Client: Which surface of the target, sex-regulated protein janus-A, does the binder cover?

Consultant: The modelled site spans a helix, nearby strands and the loops beside them. Every structure here, and every gain, loss or tie, is a computational estimate rather than a measurement.

Client: The target sequence is: MLRFARLLVSPTFKPCHLRLFAAMADALNTIPTVSIDNEGVFKYVLIKVHKTEEGATDSEKFIVRGFKWGPYHADIYEATQEKIEKLGFETECVGGGRIEHNPSEKKLKVYGYSQGYGRADHEVTTELLKKEYPDYNVSWTNDGY

The starting design, a 74-residue minibinder, is: QHYKGFADRLLGFLEEYAKKYGNSNLIRELKAVIEAARNAKNYREAKKYLEEFKRYVKEYGPERFKRELREFLS

Predicted complex (target, then binder):
Amino acid sequence: MLRFARLLVSPTFKPCHLRLFAAMADALNTIPTVSIDNEGVFKYVLIKVHKTEEGATDSEKFIVRGFKWGPYHADIYEATQEKIEKLGFETECVGGGRIEHNPSEKKLKVYGYSQGYGRADHEVTTELLKKEYPDYNVSWTNDGY
Amino acid sequence: QHYKGFADRLLGFLEEYAKKYGNSNLIRELKAVIEAARNAKNYREAKKYLEEFKRYVKEYGPERFKRELREFLS
């Protein structure tokens, strides 16, 4: 018999674990899916946000972050990482690029890559941006830097 | 598997840096940490090594190394 089986008294779903899982899913929904500057050309990162419990991922979400105040992809990712991981989630930067935000023409262009983090899946980023900016023309290319 | 690609790019940076300026003890330690991250079975384990990398760089990295790493990560 294995040692320290302190939590063996439970049904298939422990009430505490189920409530904690539901609370984590609700908290994940409070994290904005898109947070980008309102105009200009800036670097962006695509980030996977998740919580892995007991070796299984309970929920996950991809988020977009892009800001002129972040001259490097690492600046943007590390600031985001700090904020979100304090909430009890794990993050992974799954690539970067640039966004051109032209609000007067209602256009967003997603392109380029991060030298260190690699190219983000710009199609994923574009779909997220379209949901946030439904009246925009959102396009992407793997070209550029 | 994005962390394995990130680790590979970091190893490439460390190798090029060592060619330019010498394979110091710091560079060898950093390579070993990133090799461990690359070989980790999942991201949770890789993240532990990536955080150790960041701590070593912050504590022991010369200014030239920090500047070139920052540019590499841009």

Would you expect Y56L to destabilise the complex?

Consultant: No, stability likely stays about the same. The starting design has no reliable pose, and leucine at this position in the binder's third helix finds no lasting target contact. The start remains the parent, the best design so far.

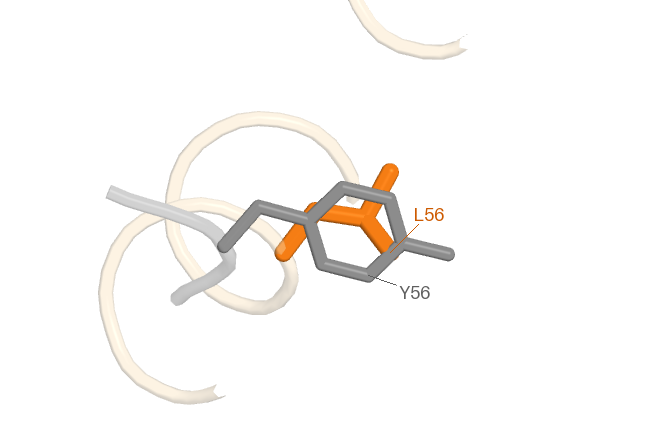
Y56L, with no target residue near enough to draw; close-ups show the old side chain in gray, the new in orange and target residues in blue. In every panel, a dashed line is a polar contact in that particular model; some don't hold up in repeat predictions, and the text doesn't count them.

Client: Following S74D, how does the binder compare with the parent?

Consultant: It is predicted to bind far better. With serine at the binder's C-terminus, the pose is uncertain. Aspartate forms a salt bridge with target K43, packs against Y72 and hydrogen-bonds to Y145, while bonds involving backbone link it to S114, Q115 and G116. A carboxylate suits this cluster of hydrogen-bond donors and probably anchors the tail. This mutant becomes the parent.

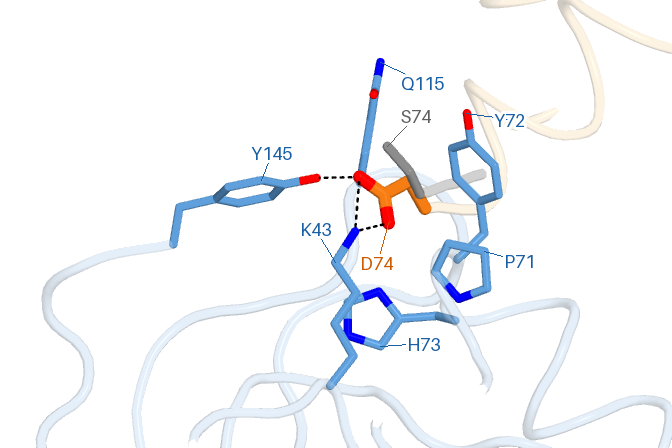
S74D with target K43, P71, Y72, H73, Q115 and Y145.

Client: Consider L73I. Does it raise, lower or preserve binding?

Consultant: It lowers predicted binding sharply. Leucine, in the binder's tail, rests against target A74 and Y117 and shares a backbone hydrogen bond with A74. Isoleucine keeps Y117 but leaves A74 for the S114 to G116 stretch, and binder D74 loses its bond to S114. Despite some new contacts, branching next to the backbone seems to pull the tail out of register. Leucine stays.

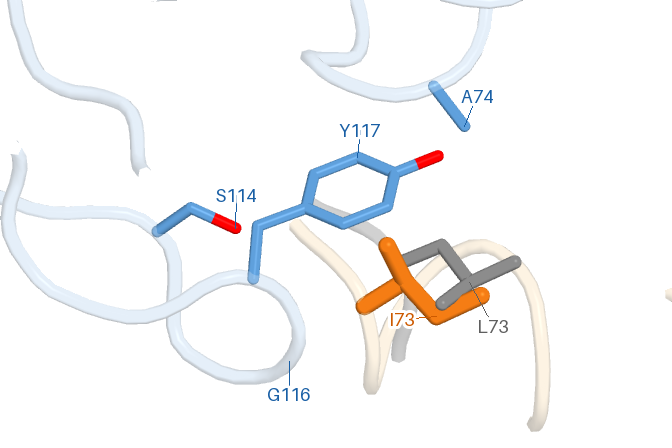
L73I with target A74, S114, G116 and Y117.

Client: How does K19E look for binding?

Consultant: Unremarkable, with computed binding about unchanged. Neither side chain at this first-helix position holds a target contact, which probably explains why reversing the charge matters little. The parent stands.

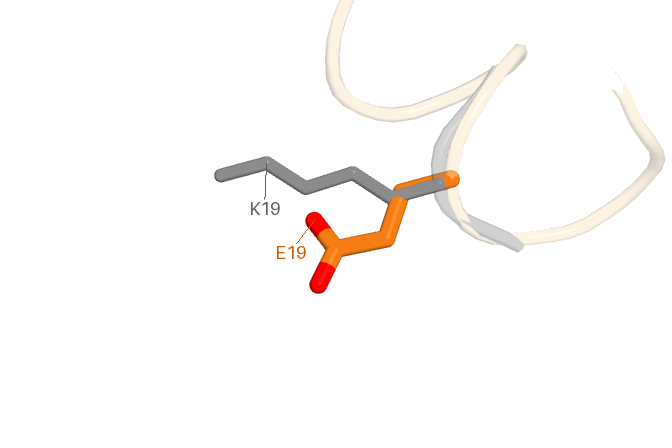
K19E, with no target residue near enough to draw.

Client: Is the L69R mutant worse at binding than the parent?

Consultant: No, it's predicted to be better. Leucine in the binder's fourth helix has no stable partner on the target, whereas the long, positive arginine reaches target E78 for a salt bridge. Binder R9 and L73 also gain packing against target G116. The new charge pair plausibly drives the gain, and L69R is carried forward.

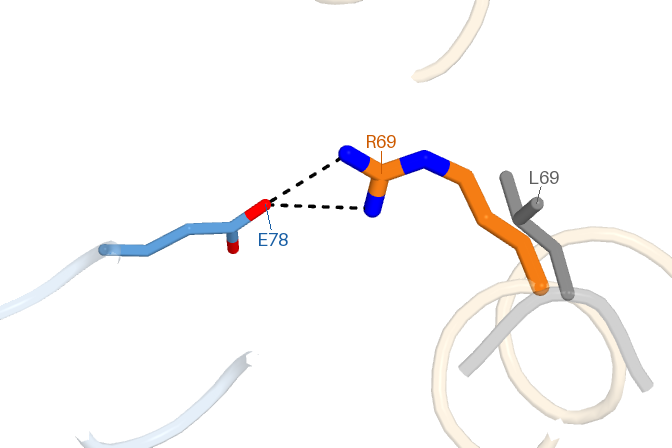
L69R with target E78.

Client: Would you expect Y3K to destabilise the complex?

Consultant: Yes, it is likely destabilised badly. Tyrosine in the binder's first helix only grazes target E92, yet with lysine no dependable pose emerges. So faint a contact doesn't explain the loss; the ring may support the binder's own fold. Tyrosine is kept.

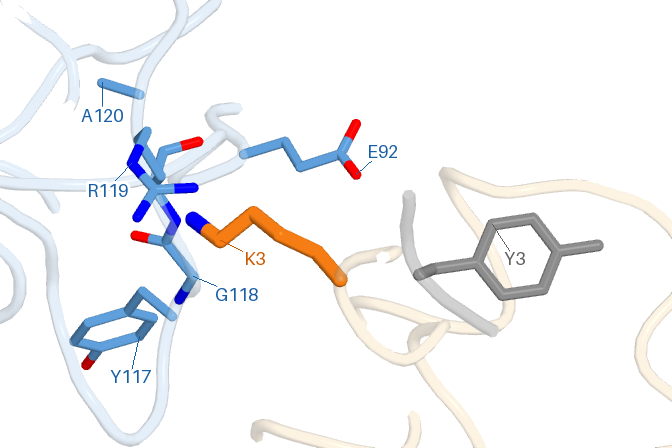
Y3K laid onto the parent's pose, with target E92, Y117, G118, R119 and A120.

Client: Following F6H, how does the binder compare with the parent?

Consultant: It is expected to bind far worse. Phenylalanine in the first helix lies against target G116 and Y117, while the smaller, more polar histidine reaches only Y117. Binder D74 gains a hydrogen bond to target H73 but loses its backbone bond to G116. Glycine leaves the backbone exposed, and a broad nonpolar ring probably covers it better. The replacement is dropped.

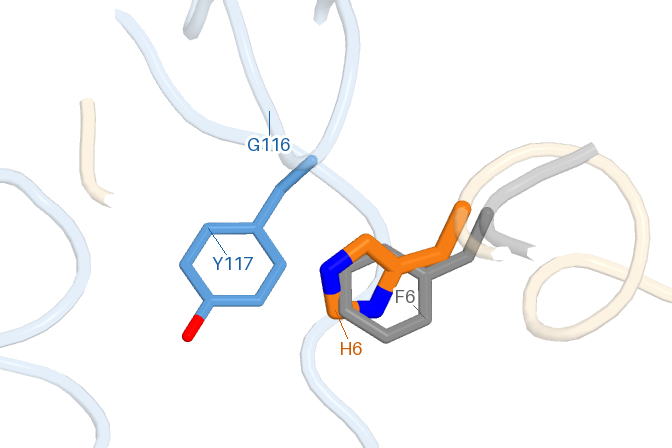
F6H with target G116 and Y117.

Client: Consider F6M. Does it raise, lower or preserve binding?

Consultant: It lowers it greatly in the model. Methionine also keeps target Y117 and loses G116, and binder D74 again gives up its backbone bond to G116. Since methionine is nonpolar, hydrophobicity alone appears insufficient, and phenylalanine's size and flat shape likely matter. F6 stays.

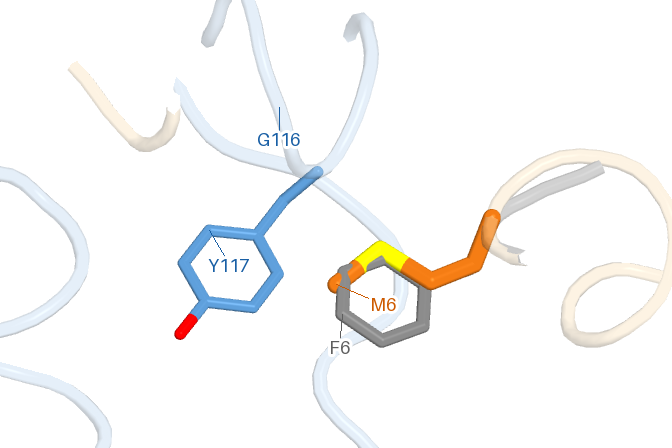
F6M with target G116 and Y117.

Client: How does F65L look for binding?

Consultant: Promising: predicted binding improves. Neither residue at this fourth-helix position makes a persistent target contact. Elsewhere, binder K58 gains a salt bridge with target E78 and binder L73 a backbone bond with target H73, while binder R44 comes away from target T52. The smaller side chain may let the helices settle differently, though that is an inference. This mutant is the new parent.

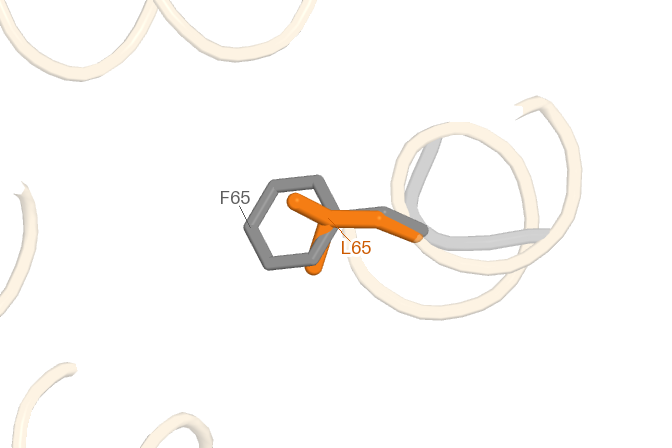
F65L, with no target residue near enough to draw.

Client: Is the R70D mutant worse at binding than the parent?

Consultant: Yes, far worse by prediction. Arginine in the fourth helix leans on target Y72 and forms a salt bridge with D75. Aspartate keeps the packing but loses the bridge, and probably repels D75. Binder R9 also loses its packing on target G116, and binder L73 its bond to target H73. Arginine is retained.

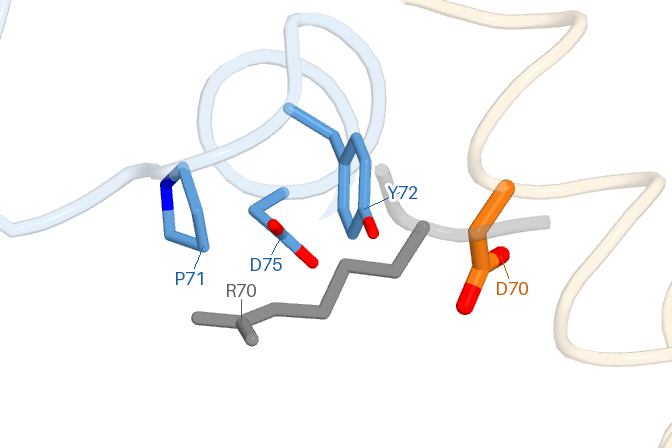
R70D with target P71, Y72 and D75.

Client: Would you expect K47R to destabilise the complex?

Consultant: No, stability is likely comparable. Lysine in the third helix pairs with target E85 and hydrogen-bonds to the T91 backbone. Arginine keeps the salt bridge and trades the T91 bond for packing against E90. Either positive side chain seems to serve, and the parent is unchanged.

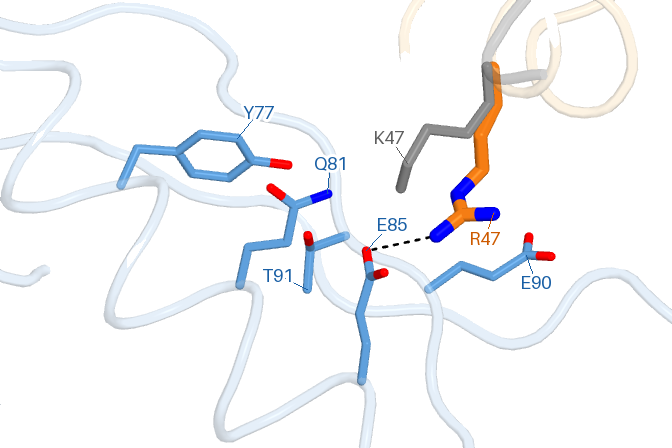
K47R with target Y77, Q81, E85, E90 and T91.

Client: Following K58A, how does the binder compare with the parent?

Consultant: It is predicted to bind comparably. Alanine removes the third-helix lysine's salt bridge to target E78 and makes no contact of its own. That bridge looks dispensable, perhaps because binder R69 also pairs with E78, so it probably doesn't account for the gain from F65L. The parent keeps K58.

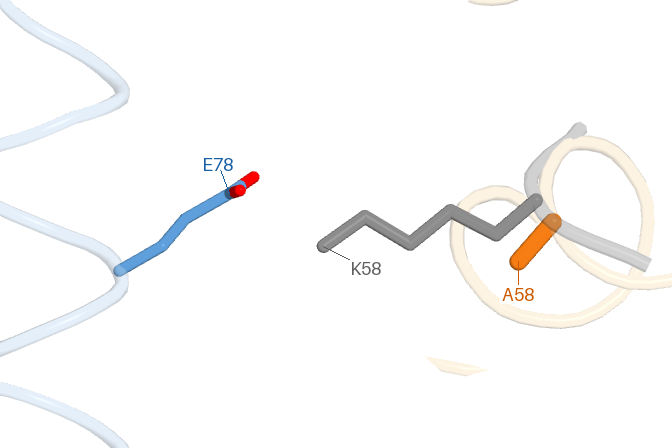
K58A with target E78.

Client: Consider R70N. Does it raise, lower or preserve binding?

Consultant: It lowers computed binding, though less than R70D does. Asparagine still touches target Y72 but forms no salt bridge with D75, and binder D74 loses its backbone bond to target G116. This fits the idea that losing the positive charge is costly and reversing it costlier. R70 remains.

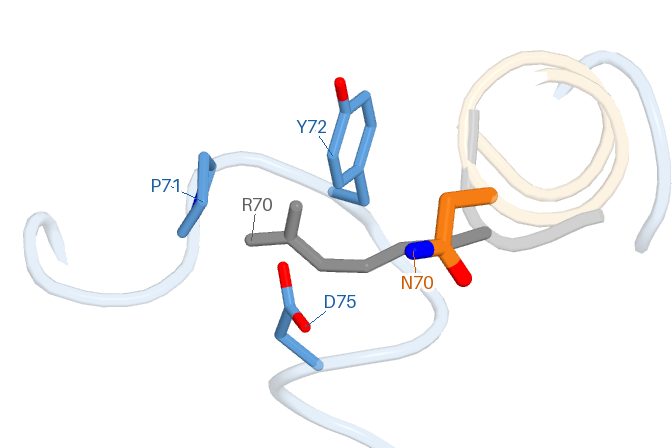
R70N with target P71, Y72 and D75.

Client: How does E51Q look for binding?

Consultant: Poor; predicted binding deteriorates. Glutamate in the third helix hydrogen-bonds to target Q81 but sits near the like-charged E85. Glutamine keeps the bond and removes that repulsion, which ought to help. Binder K58 loses its bridge to target E78, but K58A suggests that costs little, so the contacts leave this result unexplained. Glutamate stays.

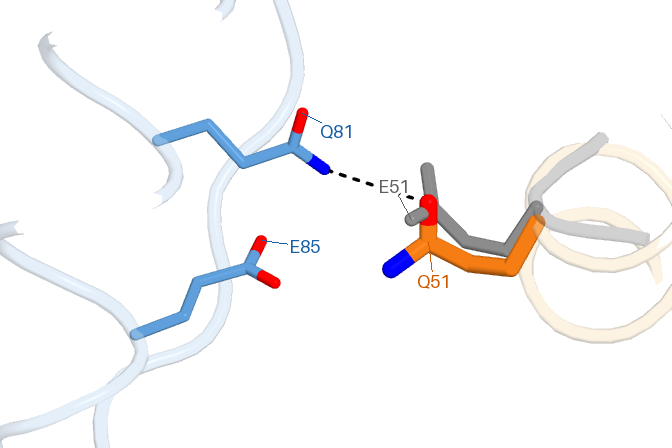
E51Q with target Q81 and E85.

Client: Is the F72Y mutant worse at binding than the parent?

Consultant: Yes, it's expected to be much worse. Both rings, at the end of the binder's fourth helix, pack against target Q115 and G116, and the backbone bond to G116 survives. The tail shifts, however: binder L73 loses its bond to target H73, and binder D74 gains one there while losing bonds to S114 and G116. The added hydroxyl may dislodge this anchor. Phenylalanine is kept.

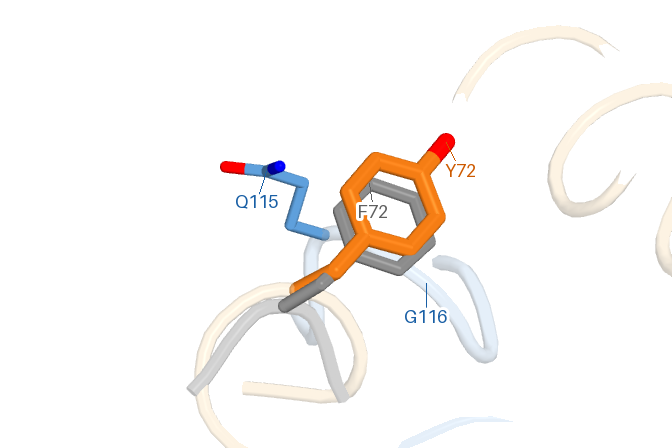
F72Y with target Q115 and G116.

Client: Would you expect R70F to destabilise the complex?

Consultant: Yes, likely severely. Arginine's contacts with target Y72 and D75 give way to no trustworthy pose at all. Phenylalanine cannot form the salt bridge, and its rigid bulk may also fit poorly. The parent stands.

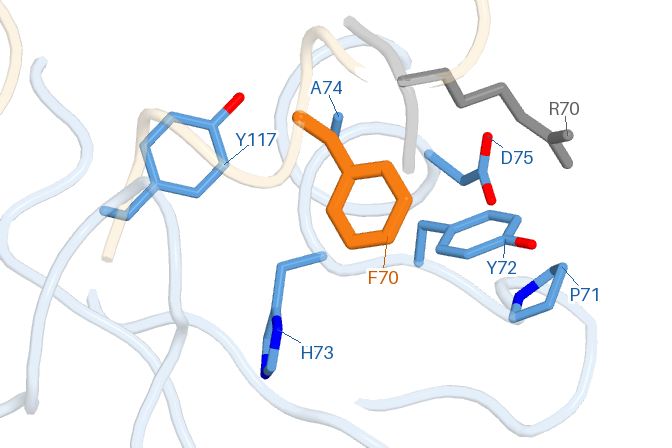
R70F laid onto the parent's pose, with target P71, Y72, H73, A74, D75 and Y117.

Client: Which design comes out best overall?

Consultant: The one carrying S74D, L69R and F65L. It has a confidently modelled interface and is predicted to bind far better than the start. Its sequence is: QHYKGFADRLLGFLEEYAKKYGNSNLIRELKAVIEAARNAKNYREAKKYLEEFKRYVKEYGPERLKRERREFLD

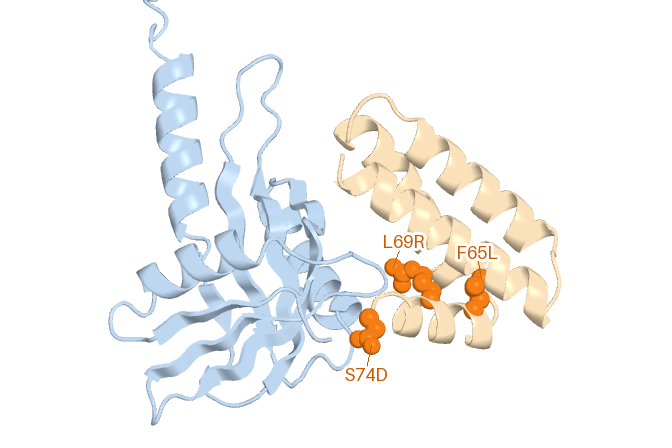
The whole final complex, with the target pale blue, the binder pale orange and side chains that differ from the start as orange spheres.

Client: What does this target want from a binder?

Consultant: The predictions favor a terminal aspartate at binder position 74, facing target K43 and Y145 and bonded to the S114 to G116 loop. Around target Q115 to Y117, they favor phenylalanine at binder positions 6 and 72 and leucine at 73. The acidic target helix suits positive side chains: arginine at 70 for D75, arginine at 69 for E78, and lysine or arginine at 47 for E85. Binder Y3, E51 and L65 are also preferred, for less evident reasons, while positions 19 and 58 appear tolerant. The predictions argue against removing or reversing the charge at 70, and against even conservative replacements at 6, 72 and 73, which disturb the tail's hydrogen bonds.